# Reading an antibody interface, change by change

Our target was a DUF971 domain-containing protein from Chloroflexota: MTTDQKQTPLDIAIDLKQSEVRIKWQDGHTSVYALDFLRKNCPCALCEEERKKAEATPMYVMSPDLANALGELDPSRPAEKVGQYALQFFWTDGHRSGIYTYAYLRQLG

The starting antibody Fv, numbered sequentially along each chain, was: VH: EVQLVQSGAEVKKPGSSVKVSCKASGYDITSYDMHWVRQAPGQSLEWIGYIDPLRGTTDYNQKFKNRATLTVDNPTNTAYMELSSLRSEDTAFYYCVNRQGLLFYWGQGTLVTVSS VL: DIQLTQSPSTLSASVGDRVTITCRASESISGKKGSYLTWFQQKPGKAPKLLMYAASKLGSGVPSRFSGSGSGTEFTLTISSLQPDDFATYYCQQHYSLPYSFGQGTKVEVK

Predicted starting complex, target first:
Amino acid sequence: MTTDQKQTPLDIAIDLKQSEVRIKWQDGHTSVYALDFLRKNCPCALCEEERKKAEATPMYVMSPDLANALGELDPSRPAEKVGQYALQFFWTDGHRSGIYTYAYLRQLG
Amino acid sequence: EVQLVQSGAEVKKPGSSVKVSCKASGYDITSYDMHWVRQAPGQSLEWIGYIDPLRGTTDYNQKFKNRATLTVDNPTNTAYMELSSLRSEDTAFYYCVNRQGLLFYWGQGTLVTVSS
Amino acid sequence: DIQLTQSPSTLSASVGDRVTITCRASESISGKKGSYLTWFQQKPGKAPKLLMYAASKLGSGVPSRFSGSGSGTEFTLTISSLQPDDFATYYCQQHYSLPYSFGQGTKVEVK
């Protein structure tokens, strides 16, 4: 178990009405993430590949599926903890392959 | 193309159990939740529960929590619903339903008849 | 638990008629970007078939004479010009919260 207080969540709140996730960390910092931002920063291999294409090619046109992604969580099952180290989000477009480690979430904001 | 093929009709006595199978094709069953729904003849639909095949986690309608068991066999791409302590009011069509985001794909249904 | 109530329960209509079916939820089933309401069509002896999703989007292969509207707690399915293939029972379903629930159904039958 890591003792790094910057990456240890004390409280995780999923606010569907405000479309955000809030995490209070053990070091006292609070992160607030818009759902659209989290969806765009999904760490799965497919989403990372799409971001690399967009950065490398000025005229790159995003795939229709990703362009139409809602950036909204499934309200009946929005997220689950993965062990003690990550969150998995369940998006309304059916995307669920992203595993957001707490280290990654802290780096995002 | 997503296809769900269910096992055949069953006739059961009160107090016994039934296990309905649902074989998926056109996708890997571990990618999405499998739901189960029933419909008594001439009645509306009633949600039983779901299973996340990757994690093995389940959630049940409280009505069925102590009698229904949802399982999967990932190598055969097959989901199962078992209902125990059967009663005559359990006579219904039982459906597996694959949810992929906002879309729902239904099996053909399995009639389970409970009579003495 | 969220209850869905459809109206009417039975509707007699002729080919060519405009048909309107209403689904009311006991509490909102809409998120910020859409509604978690699905419409199914069911014919006797068959499994339900996806008709509309997200309240207003057509399922694959569904004719454009079907349309859906609404948000919050009130939703409508409309068939602009009823065809012989459209005599069936229609159900609304919410997937906003567990347990998922269904309306009691609307049977559209020949007048």

Every structure and binding effect here was computed, and none was measured.

## Variant 1

We began with histidine in place of light Gly34 and threonine in place of light Tyr96. The glycine had grazed target Glu72, while the tyrosine lay against target Pro75 and shared a backbone hydrogen bond with target Ser76.

Under these changes, predicted affinity moved upward, and this became the reference, the best design so far. Threonine kept the tyrosine's contacts. Histidine packed against target Glu72 and Thr92 and made a backbone hydrogen bond to Glu72, a plausible source of the gain, though neither change was tested alone.

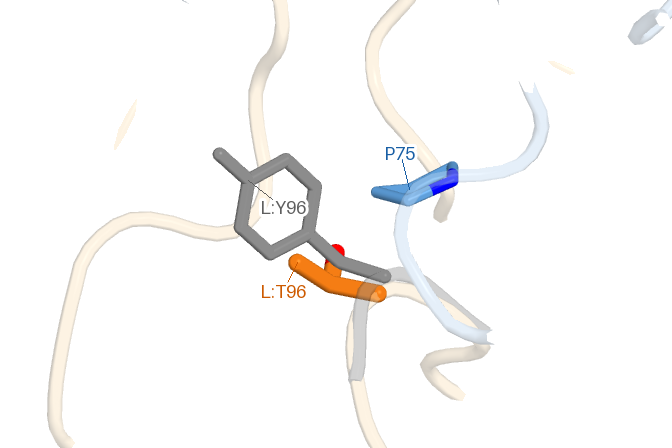
Threonine (orange) in place of light Tyr96 (gray), with target Pro75 (blue). Each close-up shows one of several predicted models, with close polar atoms joined by dashes; the discussion ignores those that don't recur across predictions.

## Variant 2

Next came tyrosine in place of light Lys33, which had formed a salt bridge with target Asp36 and held target Glu72 through packing and a backbone hydrogen bond.

The computed verdict: probable improvement, and a new reference. Tyrosine kept the Glu72 contacts, hydrogen-bonded to Asp36, and rested against both Asp36 and target Leu70. Light Lys32 took over the salt bridge, so the loop apparently gained packing without giving up its charge pairing.

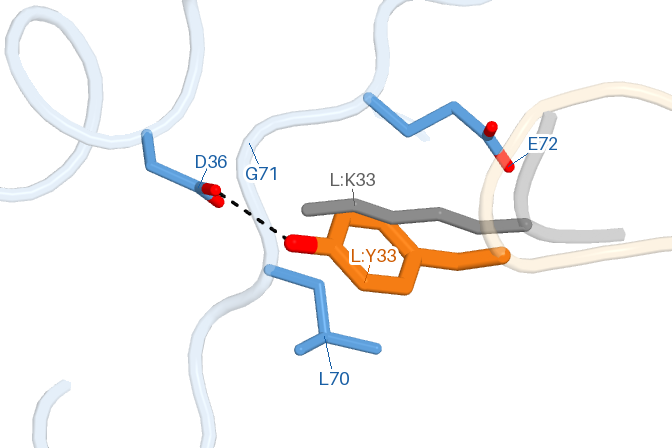
Tyrosine in place of light Lys33, with target Asp36, Leu70, Gly71 and Glu72.

## Variant 3

This variant had valine in place of heavy Leu102, which only brushed target Thr92.

When valine went in, predicted affinity fell sharply, and the reference stood. Valine still brushed Thr92, but light Lys32 and Tyr33 lost contacts with target Asp36, and heavy Arg55 lost its bond to target Lys81. Perhaps leucine helped position the surrounding loops in a way the shorter side chain could not.

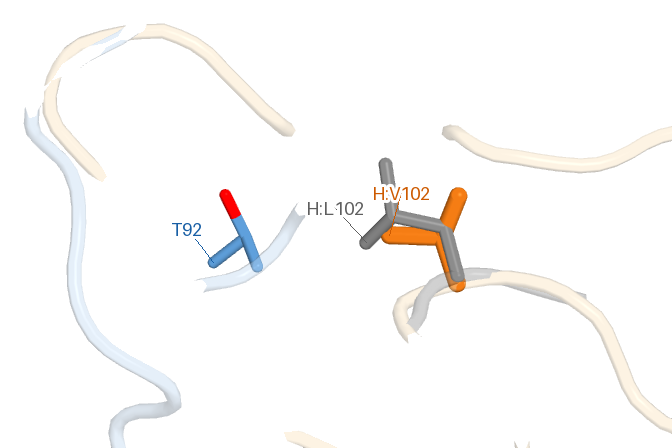
Valine in place of heavy Leu102, beside target Thr92.

## Variant 4

Then came lysine in place of heavy Arg55. On the target, the arginine had packed and paired charges with Glu80, hydrogen-bonded to Gln88 and the Lys81 backbone, and sat near the like charge of Arg77.

Once lysine was introduced, the modelled binder was neither clearly tighter nor weaker, so arginine stayed. Lysine kept the salt bridge and the Gln88 bond, suggesting that arginine's extra contacts added little.

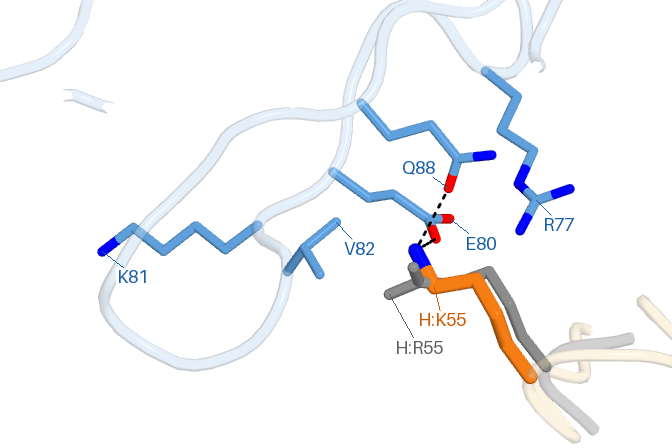
Lysine in place of heavy Arg55, with target Arg77, Glu80, Lys81 and Gln88.

## Variant 5

Here we had leucine in place of heavy Gly101, which skimmed target Thr92, Asp93 and Gly94.

Relative to the reference, leucine was predicted to strongly disfavor complex formation, and it was dropped. It packed against Asp93 and Gly94, but heavy Tyr32 lost Gly94, heavy Tyr50 its hydrogen bond to target Arg77, and heavy Asp52 its salt bridge to target Arg96. The added bulk probably displaced more valuable contacts.

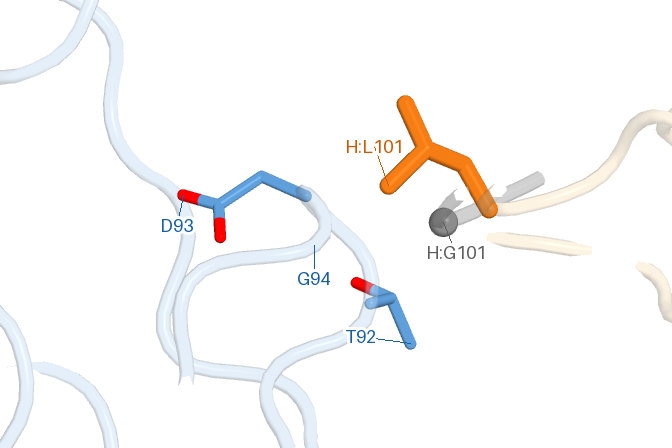
Leucine in place of heavy Gly101, with target Thr92, Asp93 and Gly94.

## Variant 6

We returned to the faint contact with target Thr92, with threonine in place of heavy Leu102.

Swapping in threonine left a much weaker predicted binder, so leucine remained. The faint contact persisted, but light Lys32 and Tyr33 let go of target Asp36. Polar threonine and nonpolar valine are both short and branch near the backbone, which pointed to shape as the shared problem.

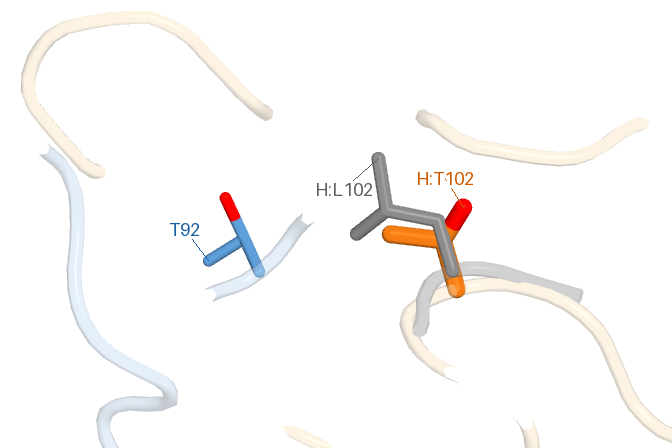
Threonine in place of heavy Leu102, beside target Thr92.

## Variant 7

Two changes came together: lysine in place of heavy Tyr50 and arginine in place of heavy Gly101. The tyrosine had packed against and hydrogen-bonded to target Arg77, and the glycine skirted target Thr92 through Gly94.

Under this pair, predicted affinity moved far downward, and the reference held. No reliable pose emerged, so contacts could not explain it. Repulsion from Arg77 and crowding at heavy 101 were both possible.

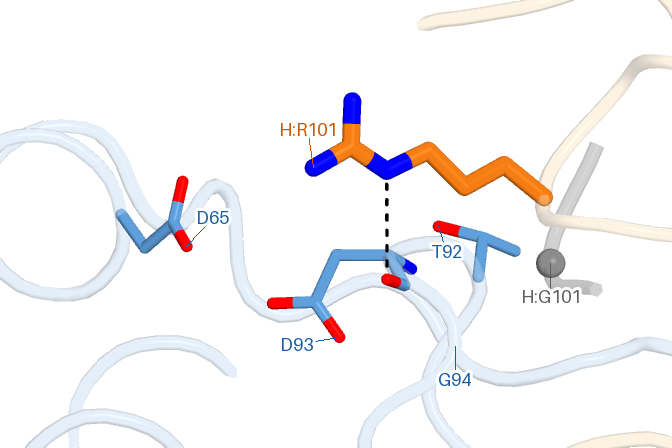
Arginine in place of heavy Gly101, with target Asp65, Thr92, Asp93 and Gly94.

## Variant 8

Next was proline in place of heavy Leu102, at the fringe of target Thr92.

The prediction for proline: probable impairment, and a large one. It was set aside. The binder could not be placed with confidence, leaving no contacts to read, but proline restricts the backbone and may have distorted the third heavy-chain loop.

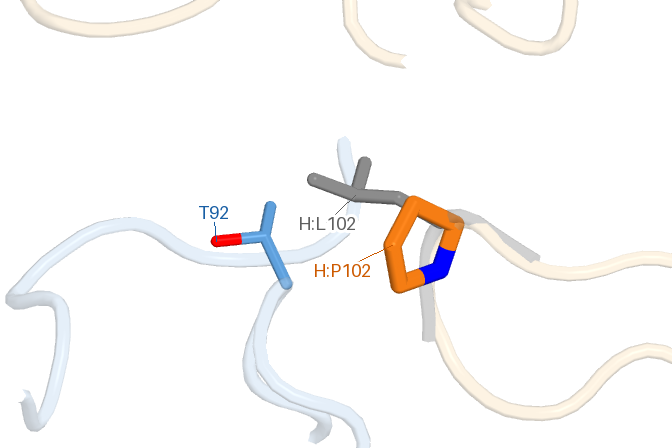
Proline in place of heavy Leu102, beside target Thr92.

## Variant 9

This variant put glutamine in place of heavy Arg55, the partner of target Glu80, Lys81 and Gln88.

When glutamine went in, predicted affinity roughly held, and the reference was unchanged. Only the Gln88 hydrogen bond survived. Removing the charge ended both the attraction to Glu80 and the repulsion from target Arg77, and the two effects may have cancelled.

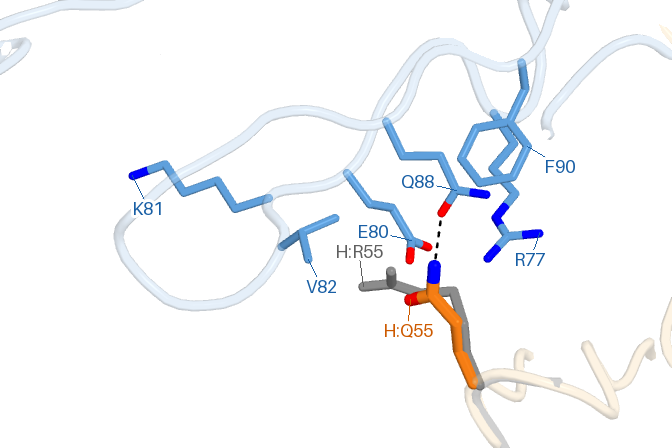
Glutamine in place of heavy Arg55, with target Arg77, Glu80, Lys81 and Gln88.

## Variant 10

Then we had leucine in place of light Gly31, which scarcely reached target Glu72.

Once leucine was introduced, the design became a tighter predicted binder and the new reference. Leucine settled against target Leu16, Glu72 and Pro75. It likely helped by covering a largely nonpolar patch that glycine, with no side chain, had left open.

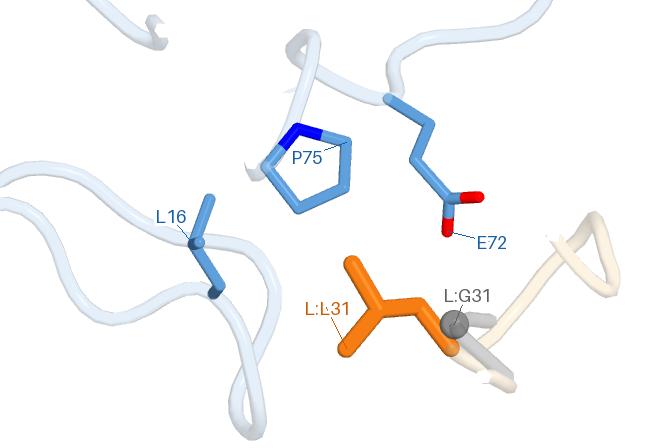
Leucine in place of light Gly31, with target Leu16, Glu72 and Pro75.

## Variant 11

The next change was asparagine in place of light Tyr36, which hydrogen-bonded to target Glu72 and lay across it and target Pro75 and Thr92.

Relative to the reference, asparagine seemed to disfavor the modelled complex heavily, so tyrosine stayed. Asparagine hardly reached Pro75 and Thr92, light Leu31 lost target Leu16, and heavy Tyr50 lost its hydrogen bond to target Arg77. A small amide presumably could not fill the ring's space.

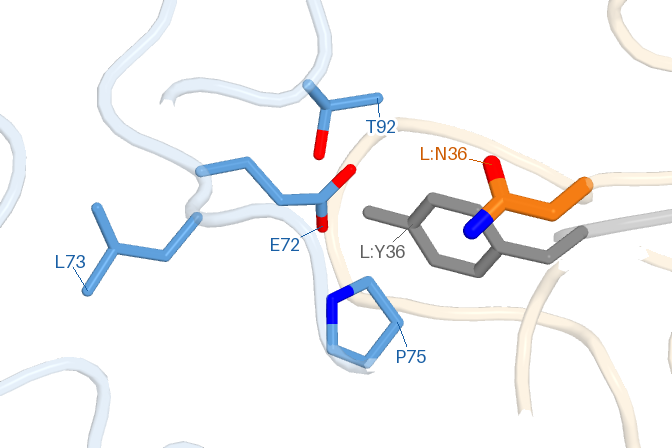
Asparagine in place of light Tyr36, with target Glu72, Leu73, Pro75 and Thr92.

## Variant 12

This one combined isoleucine in place of heavy Asp33, isoleucine in place of light His34, and tyrosine in place of light His95. The aspartate had salt-bridged target Arg77 and Arg96, His34 had hydrogen-bonded to target Glu72, and His95 had grazed target Asp74 through Ser76.

Swapping in all three left a weaker predicted binder, and none was kept. The salt bridges vanished, light Ile34 only packed against Glu72, and light Tyr95 remained marginal. Lost charge pairing was a likely cause, though it was not isolated.

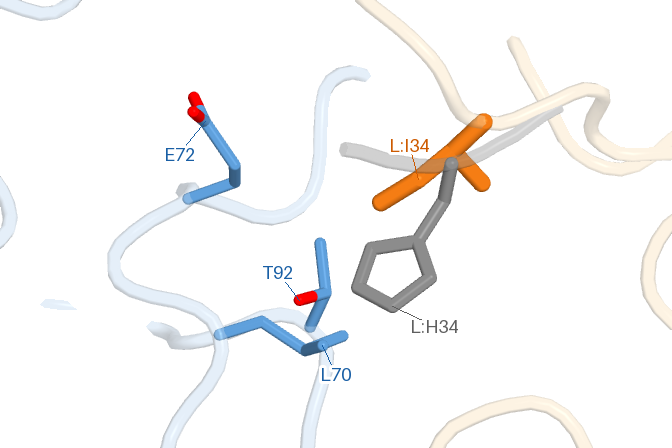
Isoleucine in place of light His34, with target Leu70, Glu72 and Thr92.

## Variant 13

Here phenylalanine stood in place of both light Tyr33 and light Tyr36. Besides packing, these tyrosines had hydrogen-bonded to target Asp36 and Glu72, respectively.

Under these changes, predicted affinity hardly moved, and the tyrosines stayed. Both hydroxyl bonds went, along with the light Lys32 salt bridge. Yet light Phe33 still covered target Leu70 and Glu72, and light Phe36 still covered target Pro75 and Thr92. The rings apparently mattered more than their hydroxyls.

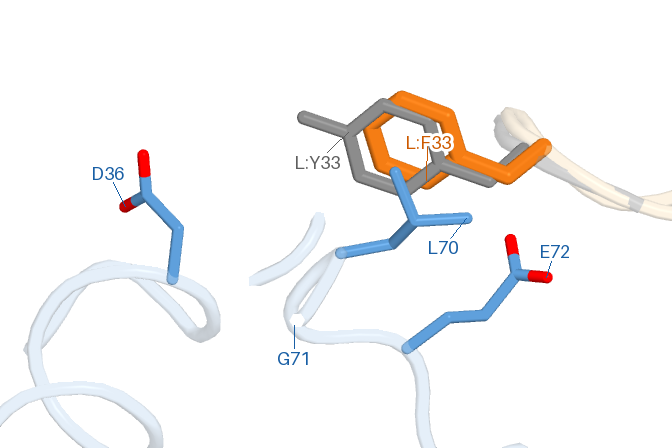
Phenylalanine in place of light Tyr33, with target Asp36, Leu70, Gly71 and Glu72.

## Variant 14

Next came aspartate in place of heavy Tyr50, which held target Arg77 by packing and a hydrogen bond.

The computed verdict: probable impairment, by a wide margin, so the reference stood. Aspartate found no lasting contact with the target. Although its charge complemented arginine, it was probably too short to pair with Arg77, and it offered no aromatic face to lean on.

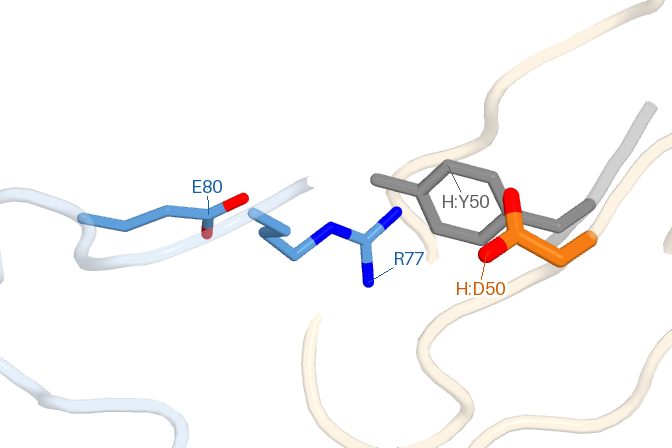
Aspartate in place of heavy Tyr50, with target Arg77 and Glu80.

## Variant 15

This variant carried threonine in place of heavy Asp33, arginine in place of heavy Gly101, and threonine in place of light Tyr100. On the target, the aspartate had paired with Arg77 and Arg96, the glycine had skimmed Thr92 through Gly94, and the tyrosine had packed against and hydrogen-bonded to Ser76.

When these went in, predicted affinity fell steeply, and all were discarded. The binder shifted position, none of the new residues held a steady contact, and heavy Tyr50 came off Arg77. No single change could be blamed.

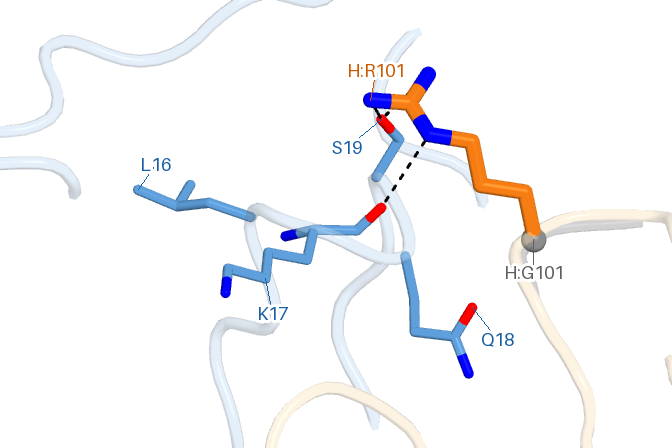
Arginine in place of heavy Gly101, with the old binder laid onto the new pose near target Leu16, Lys17, Gln18 and Ser19.

## Variant 16

Here we had lysine in place of heavy Arg99, tyrosine in place of light His34, and the original tyrosine in place of light Thr96. The arginine had salt-bridged target Asp74, the histidine had hydrogen-bonded to target Glu72, and the threonine had contacted target Pro75 and Ser76.

Once these were introduced, the design became a tighter predicted binder and the new reference. Heavy Lys99 and light Tyr96 preserved their predecessors' contacts. Light Tyr34 kept the backbone bond and spread across target Leu70, Glu72 and Thr92, while heavy Leu102 and light Tyr36 gained contacts with Thr92. That broader packing may explain the gain, but the changes were not separated.

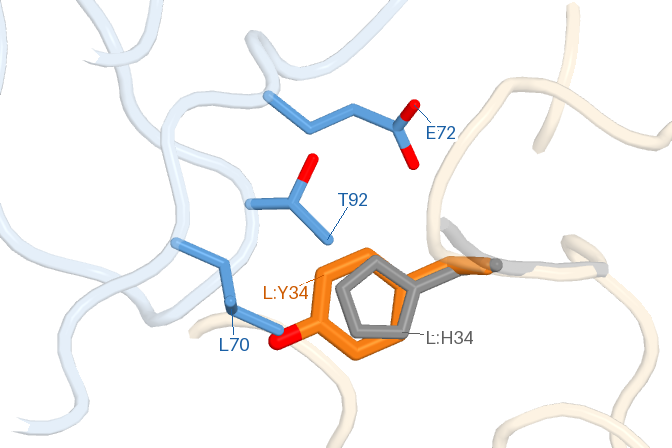
Tyrosine in place of light His34, with target Leu70, Glu72 and Thr92.

## What this target wanted

Variant 16 was the best overall, predicted to bind far better than the start. It differed at light Leu31, Tyr33 and Tyr34 and at heavy Lys99.

Its sequence was: VH: EVQLVQSGAEVKKPGSSVKVSCKASGYDITSYDMHWVRQAPGQSLEWIGYIDPLRGTTDYNQKFKNRATLTVDNPTNTAYMELSSLRSEDTAFYYCVNKQGLLFYWGQGTLVTVSS VL: DIQLTQSPSTLSASVGDRVTITCRASESISLKYYSYLTWFQQKPGKAPKLLMYAASKLGSGVPSRFSGSGSGTEFTLTISSLQPDDFATYYCQQHYSLPYSFGQGTKVEVK

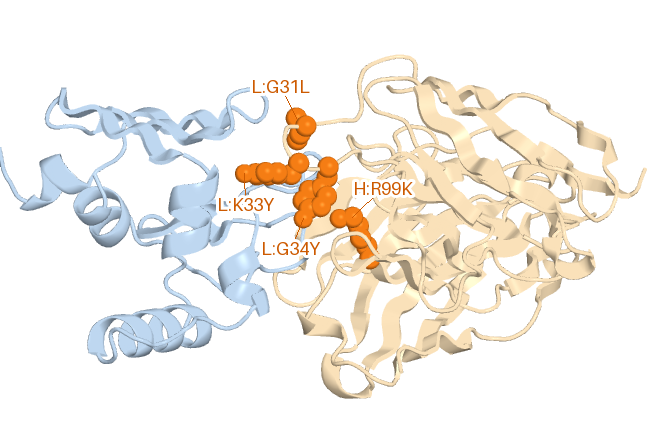
The final complex, with the target pale blue, the binder pale orange, and side chains that differ from the start as orange spheres.

The predictions favored a first light-chain loop that covered target Leu70, Glu72, Pro75 and Thr92, with leucine at light 31 and aromatic rings at light 33 and 36. Tyrosine at light 34 fitted that picture, though it was tested only in combination. Light Tyr96 and Tyr100 held target Pro75 and Ser76.

On the heavy chain, the predictions favored keeping Tyr50 against target Arg77. The best model also matched charges, with heavy Asp33 and Asp52 facing target Arg77 and Arg96, and a positive residue at heavy 99 facing target Asp74. Heavy 55 accepted arginine, lysine or glutamine.

They argued against small polar replacements for light Tyr36 or heavy Tyr50, bulk at heavy Gly101, and valine, threonine or proline at heavy Leu102. Those last two positions hardly touched the target when they were changed, yet every variant that altered them was predicted to bind far worse.